# Fitting a minibinder to a YhcH/YjgK/YiaL family protein

An aspartate lies on a strand of this bacterial YhcH/YjgK/YiaL family protein, offering its carboxylate to hydrogen-bond donors, with a glycine two places before it and a tyrosine two places after. That patch was the site for a 69-residue helical minibinder. All structures and binding effects described here were computed, not measured.

Target sequence: MILDDLSNASLYHGLHPSLKEAFDFLEQADLKGLAPGRHAICGERVFAGVDEYQTKKPEAGFWEAHRKHVDVQVVLLGQEWIGVGRVSDMQASPYDAEKDLLKLEGHGDRILMRPGLFAVFFPQDAHMPGLAVDQPEPVKKMVIKIRWDAQDGA

Starting binder: QERFSEEEIKELFREYYGPDSPYADSNYERVMKEVKDIEGGLVSSDDILEAAEEVMPSNAYSFYDFVMQ

Folding the sequences together gives this model.
Amino acid sequence: MILDDLSNASLYHGLHPSLKEAFDFLEQADLKGLAPGRHAICGERVFAGVDEYQTKKPEAGFWEAHRKHVDVQVVLLGQEWIGVGRVSDMQASPYDAEKDLLKLEGHGDRILMRPGLFAVFFPQDAHMPGLAVDQPEPVKKMVIKIRWDAQDGA
Amino acid sequence: QERFSEEEIKELFREYYGPDSPYADSNYERVMKEVKDIEGGLVSSDDILEAAEEVMPSNAYSFYDFVMQ
Repeated sequence: MILDDLSNASLYHGLHPSLKEAFDFLEQADLKGLAPGRHAICGERVFAGVDEYQTKKPEAGFWEAHRKHVDVQVVLLGQEWIGVGRVSDMQASPYDAEKDLLKLEGHGDRILMRPGLFAVFFPQDAHMPGLAVDQPEPVKKMVIKIRWDAQDGA
Repeated sequence: QERFSEEEIKELFREYYGPDSPYADSNYERVMKEVKDIEGGLVSSDDILEAAEEVMPSNAYSFYDFVMQ
């Protein structure tokens, strides 16, 4: 997992070519002006989804992870808690390859996401996003999906 | 497996986001624009999820779980 200021994104440019494409988009885009919906970055391999919603009470969240994609999550307006943890510390339901979804049960920590920050969730990183800080409130959030060409370990 | 009319889907968005939410109708419209298959005026729950994952990635699975209760 990575959590840092957007102003520090250049520290991670050499980590992986597909992450560099995501960070280049973050540096060049007018983030306040992004419309809700899908935005292509590099074909179907790297794209952004921009969502607007109300945060939810912590009791309504569930743990998730993805094997075929890496997430870069950026809150554009508002704030939310994201639950964070390690997949290896949790109990996983059967992986749904069609949905690229691993549902998990367990305990973790939380991070506060607000404008100016980004988080990166790799396949080993469990997360529970969209949680209310005090009470449900509006959030606009971007999720950059990066296809992760790791072979299935089964 | 479940199939819904466009009007039923619109009402499911309103129930999910709440009756006074500004997000229900706008997300309904974005999702329905991306739905690939409408057969006999009906949309499958799997096709709803597929479209929602592209345009509302923060809520797609939560909405799907709500629909499939």

In the starting model, the binder's fourth helix met that aspartate, Asp51, through Pro57, Ser58 and Asn59. Farther along, Tyr61, Tyr64 and Asp65 faced the target around Lys99 and Lys103, while Tyr23 and Arg30 reached over from the second helix. A script made each variant by mutating the current lead, the best binder up to that point.

## Alanine in place of Ser58, valine in place of Tyr64

In the fourth helix, Ser58 touched target Asp51 and Tyr53 and hydrogen-bonded to the aspartate through its backbone. Tyr64 rested against target Lys99. The mutations were predicted to be tolerated, without gain, so the starting design remained the lead. Ala58 kept the backbone bond, which needs no hydroxyl, while Val64 made no lasting contact.

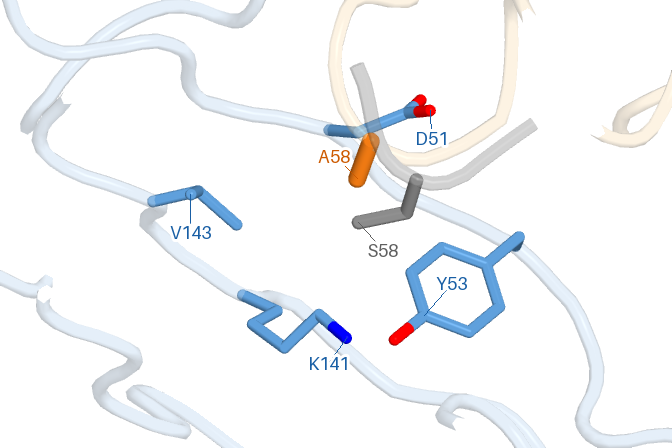
Alanine in place of Ser58 near target Asp51 and Tyr53, with the old side chain gray, the new one orange and target residues blue. Dashes in these pictures mark polar contacts in a single prediction; only those that persist from model to model count as bonds in the text.

## Valine in place of Tyr23, tyrosine in place of Ser62

Tyr23 lay against target Glu52 and Tyr53, and Ser62, in the fourth helix, only grazed target Lys56. This variant ranked better and became the current lead.

Val23 still touched Tyr53. The new Tyr62 met target Phe62 and hydrogen-bonded to target Glu64, plausibly using both ring and hydroxyl where serine fell short, though neither mutation was tested alone. Elsewhere, some packing was lost, while binder Tyr17, Ser21 and Arg30 gained contacts with target Tyr53, Gln54 and Glu52, respectively.

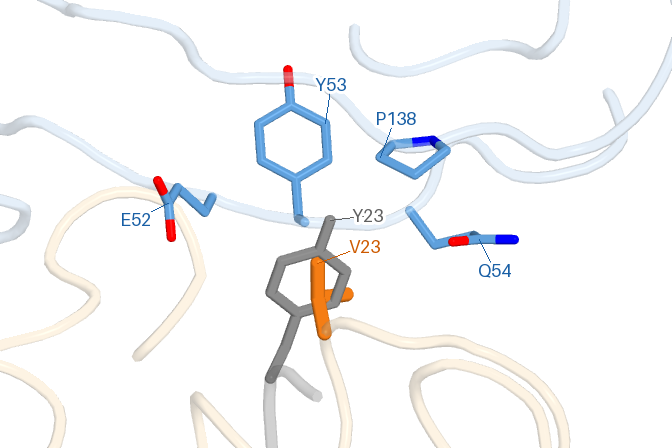
Valine in place of Tyr23, beside target Glu52, Tyr53 and Gln54.

## Arginine in place of Lys10, phenylalanine in place of Tyr16

Neither of these first-helix positions had a persistent contact with the target. The variant was superior by the score, and both mutations were carried forward. Arg10 and Phe16 also stayed out of the interface, so the contacts leave the gain unexplained.

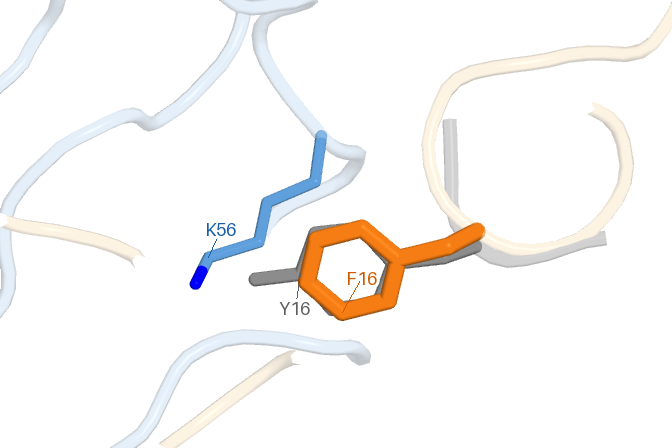
Phenylalanine in place of Tyr16, with target Lys56.

## Histidine in place of Asn27, glutamine in place of Pro57

Asn27, in the second helix, hydrogen-bonded to the backbone of target Glu52. Pro57 sat against target Gly37 and Gly49. The calculation strongly disfavored the pair and could not place the binder reliably. Glycines leave a shallow surface that may suit a compact ring better than glutamine, but replacing Asn27 could also have mattered.

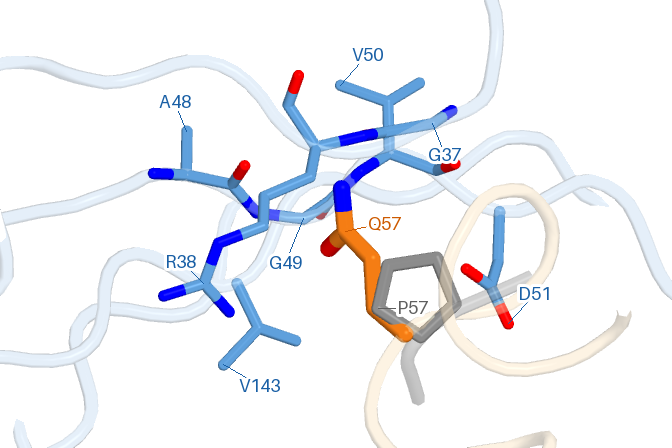
Glutamine in place of Pro57, overlaid on the earlier design's pose near target Gly37, Gly49 and Asp51.

## Phenylalanine in place of Tyr17, alanine in place of Ser58

Tyr17, in the first helix, leaned on target Tyr53, and Ser58 held its backbone bond to target Asp51. The variant ranked far worse, with no dependable binding geometry. Because Ala58 had been tolerated earlier, suspicion falls on the missing Tyr17 hydroxyl, although the surrounding sequence had changed since then.

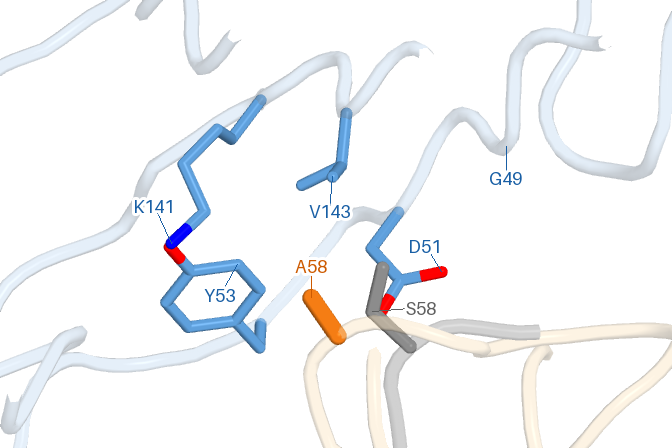
Alanine in place of Ser58, near target Gly49, Asp51 and Tyr53.

## Phenylalanine in place of Tyr28

This mutation removed a hydroxyl from a second-helix residue that had no regular partner on the target. It was predicted to be severely damaging, leaving the binder's position uncertain. Interface contacts offer no explanation. The hydroxyl may help hold the binder's own fold together.

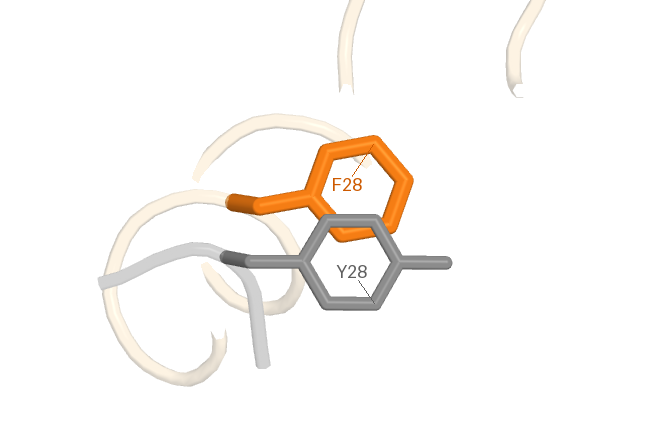
Phenylalanine in place of Tyr28, with no target residue near enough to draw.

## Tyrosine in place of Ser21, lysine in place of Pro57

Ser21, in a loop, hydrogen-bonded to target Gln54, while Pro57 covered target Gly37 and Gly49. The variant was far inferior by the score and gave no trustworthy complex. Either larger side chain might have crowded the interface, and lysine would also bring positive charge near target Arg38.

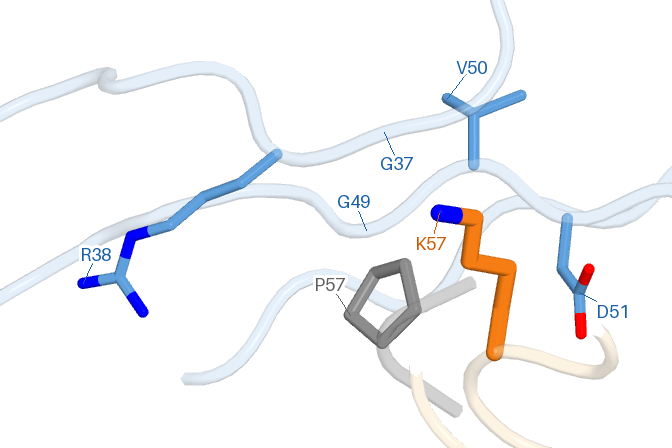
Lysine in place of Pro57, with target Gly37, Arg38 and Gly49.

## Phenylalanine in place of Arg30, tryptophan in place of Tyr61

Arg30 touched target Pro36 and formed a salt bridge with target Glu52. Tyr61 lay along target Lys99. Together the mutations were predicted to impair binding greatly, and no clear arrangement emerged. Phenylalanine cannot make a salt bridge, and tryptophan may have been too broad for tyrosine's space, so either could be responsible.

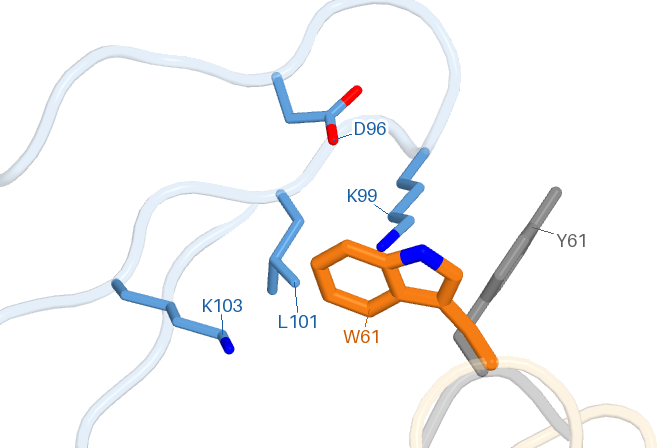
Tryptophan in place of Tyr61, overlaid on the earlier design's pose near target Lys99, Leu101 and Lys103.

## Alanine in place of Pro57, glutamate in place of Tyr61

Pro57 rested on the target's glycine patch and Tyr61 on its Lys99. This variant ranked much worse, and its placement was unresolved. Neither a small residue at the glycines nor a negative charge near the lysine preserved the complex in this combination, perhaps because both mutations removed a ring used for packing.

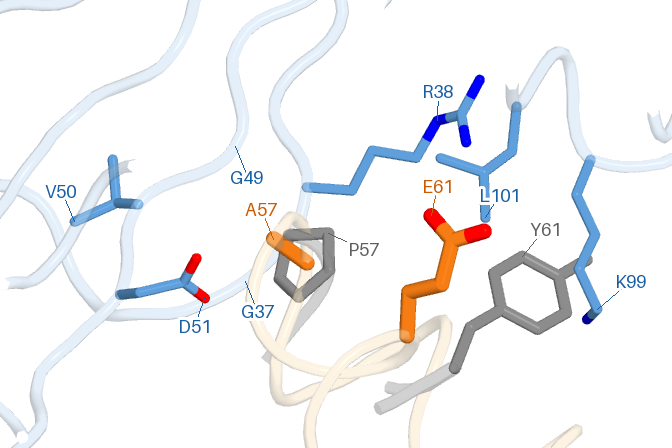
Alanine in place of Pro57 and glutamate in place of Tyr61, with target Gly37, Gly49, Lys99 and Leu101.

## Lysine in place of Glu53

This mutation reversed a charge in the binder's third helix, where Glu53 had no sustained target contact. It was predicted to be advantageous and joined the current lead. Lys53 only brushed target Arg38, and binder Asp65 lost its salt bridge to target Lys103. These contacts do not account for the gain, which might reflect a better overall charge balance.

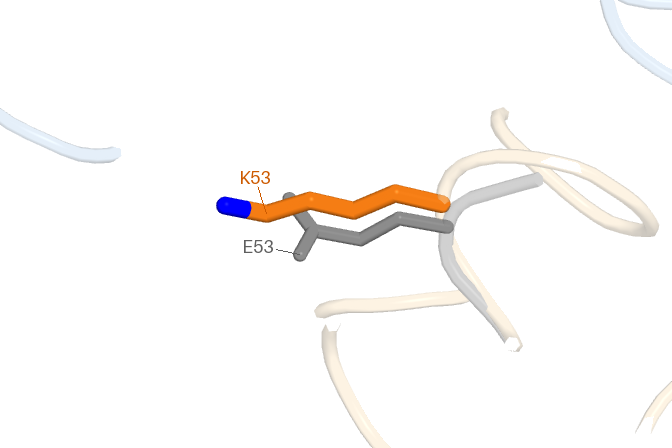
Lysine in place of binder Glu53, with no target residue within drawing range.

## Isoleucine in place of Val23, methionine in place of Asn59

Val23 touched target Glu52 and Tyr53, and Asn59 hydrogen-bonded to target Asp51 through both backbone and side chain. The variant ranked about level with the current lead and was not kept.

Met59 lay against Asp51 and Tyr53 without those bonds. Binder Ser58 and Arg30 gained hydrogen bonds to target Asp51 and Pro36, respectively, while polar links to target Glu52 and Gln54 disappeared. Gains and losses may have cancelled.

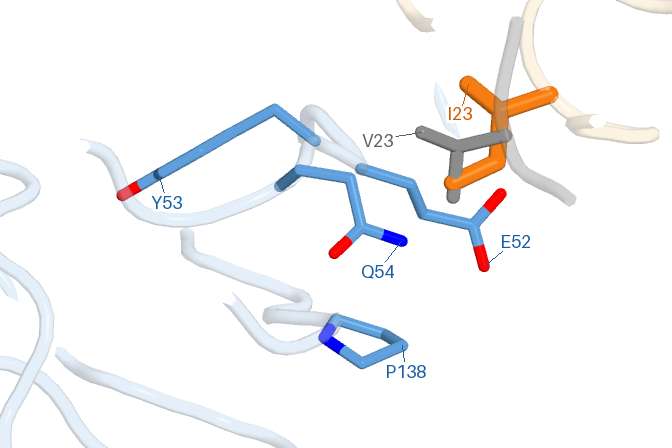
Isoleucine in place of Val23, beside target Glu52 and Tyr53.

## Arginine in place of Ser58, asparagine in place of Tyr62

Ser58 sat against target Asp51, and Tyr62 engaged target Phe62 and Glu64. The pair was heavily disfavored by the calculation, which found no convincing fit. Arginine may be too bulky here despite its complementary charge, and asparagine lacks tyrosine's reach and aromatic face.

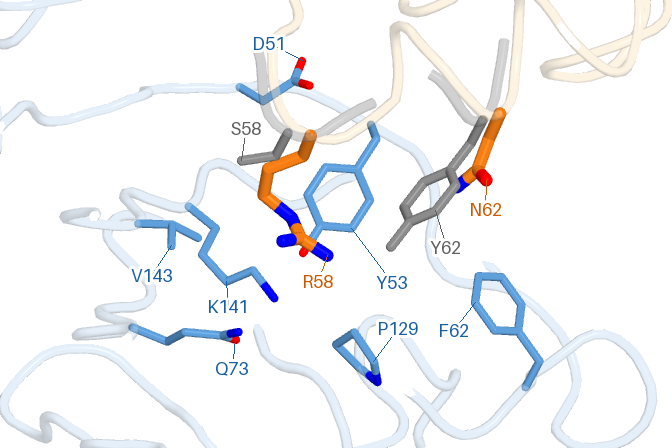
Arginine in place of Ser58 and asparagine in place of Tyr62, with target Asp51, Tyr53 and Phe62.

## Tyrosine in place of Leu12, glutamine in place of Asn59

Leu12, in the first helix, had no stable target contact, while Asn59 hydrogen-bonded to target Asp51. The mutations were predicted to improve binding, and both entered the current lead.

Tyr12 stayed off the interface, and Gln59 settled against target Asp51 and Tyr53. Binder Ser58 added a hydrogen bond to Asp51, Arg30 bonded to the backbone of target Pro36, and Pro57 reached target Arg38. Binder Ser21 and Asn27 lost their hydrogen bonds, and Val23 left Tyr53. The methionine variant had rearranged similarly without a gain, so these contacts alone cannot assign the credit to glutamine.

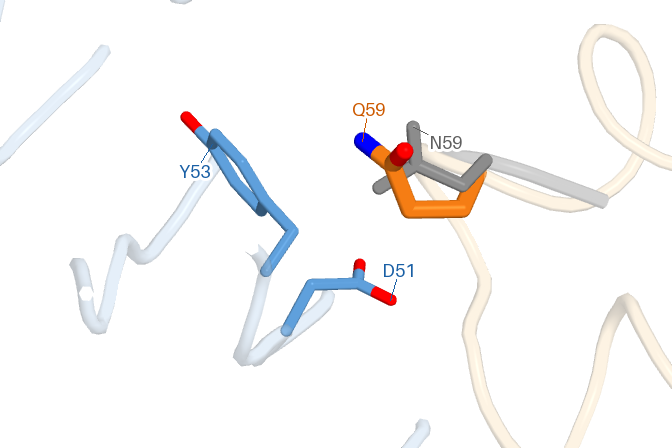
Glutamine in place of Asn59, with target Asp51 and Tyr53.

## Threonine in place of Pro57, asparagine in place of Ser58

Pro57 now spanned target Gly37, Arg38 and Gly49, and Ser58 bonded to target Asp51 through backbone and side chain. The variant ranked far worse. Both new residues hydrogen-bonded to Asp51, but the backbone bond from position 58 vanished, as did the one between binder Glu54 and target Arg38. Side-chain bonds seem to have been a poor substitute for a close backbone fit.

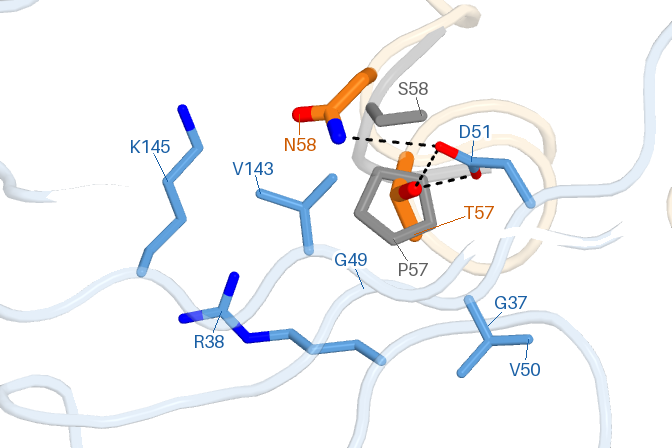
Threonine in place of Pro57 and asparagine in place of Ser58, near target Gly37, Arg38, Gly49 and Asp51.

## Arginine in place of Val23, asparagine in place of Tyr62

Val23 contacted target Glu52, while Tyr62 joined target Phe62 and Glu64. The variant was markedly inferior by the score, with no reliable docking position. Asn62 had again appeared in a large loss, suggesting that the tyrosine mattered, though an arginine mutation accompanied it each time.

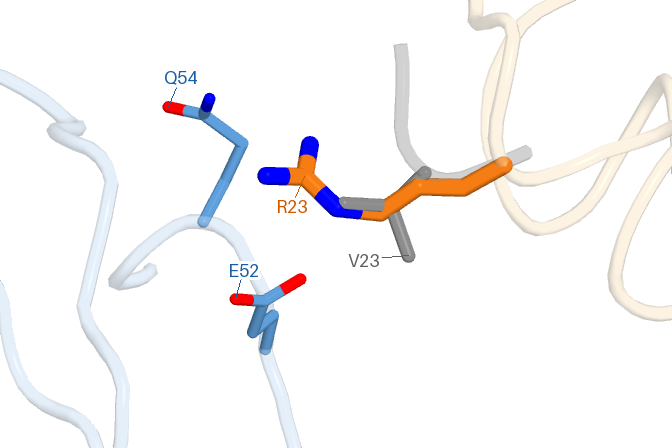
Arginine in place of Val23, with target Glu52 and Gln54.

## Glutamate in place of Val23, alanine in place of Pro57

Val23 lay beside target Glu52, and Pro57 against the target's glycines and Arg38. The pair was predicted to be highly damaging, and the complex was poorly defined. Repulsion between the glutamates is one possible cause, and losing proline's rigid start to the helix is another.

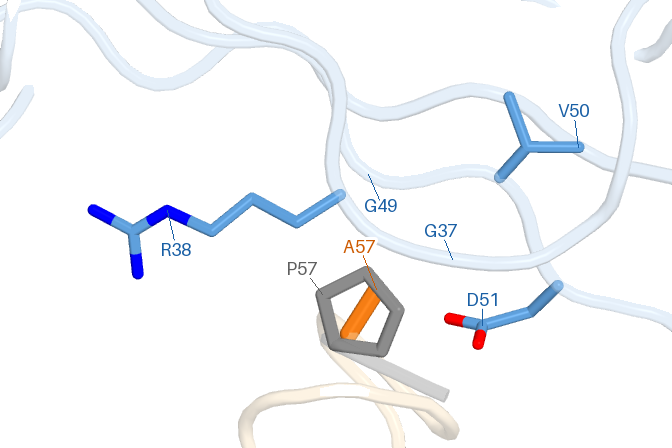
Alanine in place of Pro57, near target Gly37, Arg38 and Gly49.

## Asparagine in place of Met56, glutamate in place of Asp65

Met56, in the loop before the fourth helix, skimmed target Asp51. Asp65 by now formed a salt bridge with target Lys99. The calculation strongly disfavored this variant.

Asn56 pressed against Asp51, and Glu65 touched target Phe62 and paired with target Lys103. However, the binder shifted, losing hydrogen bonds to the backbone of target Pro36 and Arg38 and its contact with target Gly37. The new contacts probably could not repay that displacement.

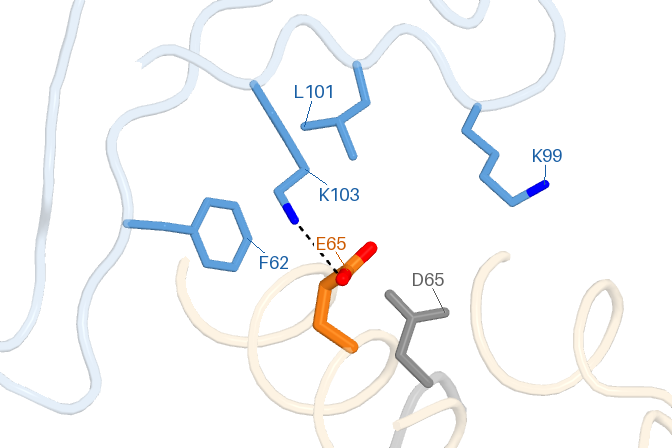
Glutamate in place of Asp65, with target Phe62, Lys99 and Lys103.

## Histidine in place of Met56, glutamine in place of Asp65

Met56 made only a glancing contact with target Asp51, and Asp65 paired with target Lys99. The mutations were predicted to impair binding sharply, leaving no credible pose. Neutral glutamine cannot keep the salt bridge, and histidine may have disturbed the loop, but their effects were not separated.

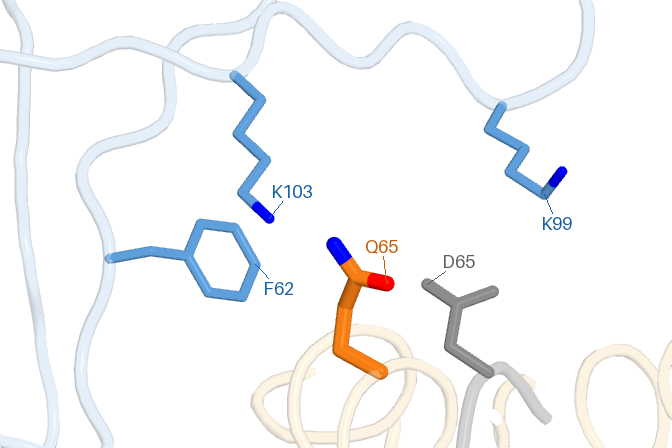
Glutamine in place of Asp65, near target Phe62, Lys99 and Lys103.

## The final design

The best design was the variant that introduced Tyr12 and Gln59. It also carried Arg10, Phe16, Val23, Lys53 and Tyr62, ranked far better than the start, and had a confidently predicted interface.

Final binder: QERFSEEEIREYFREFYGPDSPVADSNYERVMKEVKDIEGGLVSSDDILEAAKEVMPSQAYYFYDFVMQ

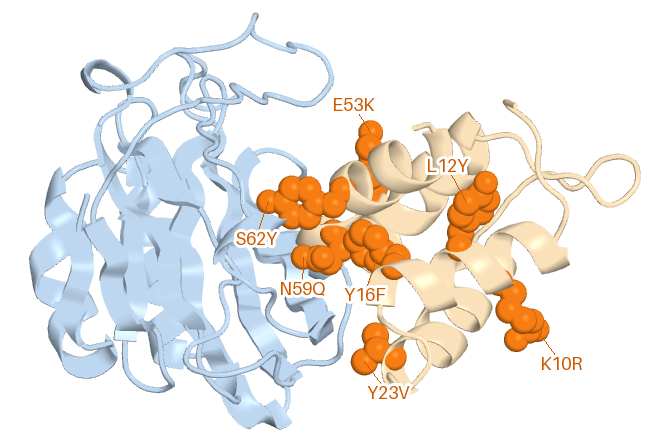
The final complex, with the target pale blue, the binder pale orange and side chains that differ from the start as orange spheres.

## What this target wants from a binder

The predictions favor a helix whose first turn fits closely around target Asp51. In the binder, that meant compact Pro57 against target Gly37, Arg38 and Gly49, and a small residue at 58 bonding to Asp51 through its backbone. Position 59 was more flexible, accepting glutamine or methionine against target Asp51 and Tyr53.

Farther along, the models favor aromatic side chains, with Tyr61 against target Lys99 and Tyr62 meeting target Phe62 and Glu64, plus a short acid at 65 near the target's lysines. Support came from binder Tyr17 on target Tyr53, a branched hydrophobic residue at 23 beside target Glu52, and binder Arg30 and Glu54 bonding to the target backbone at Pro36 and Arg38.

The predictions argue against replacing Pro57 or Met56, enlarging residue 58, shortening Tyr62 or putting a charge at 23, although all of that evidence came from paired mutations. They also favor keeping the hydroxyl of Tyr28, and possibly that of Tyr17. Tyr28 had no consistent contact with the target, yet removing its hydroxyl was enough to cause a large loss in predicted binding.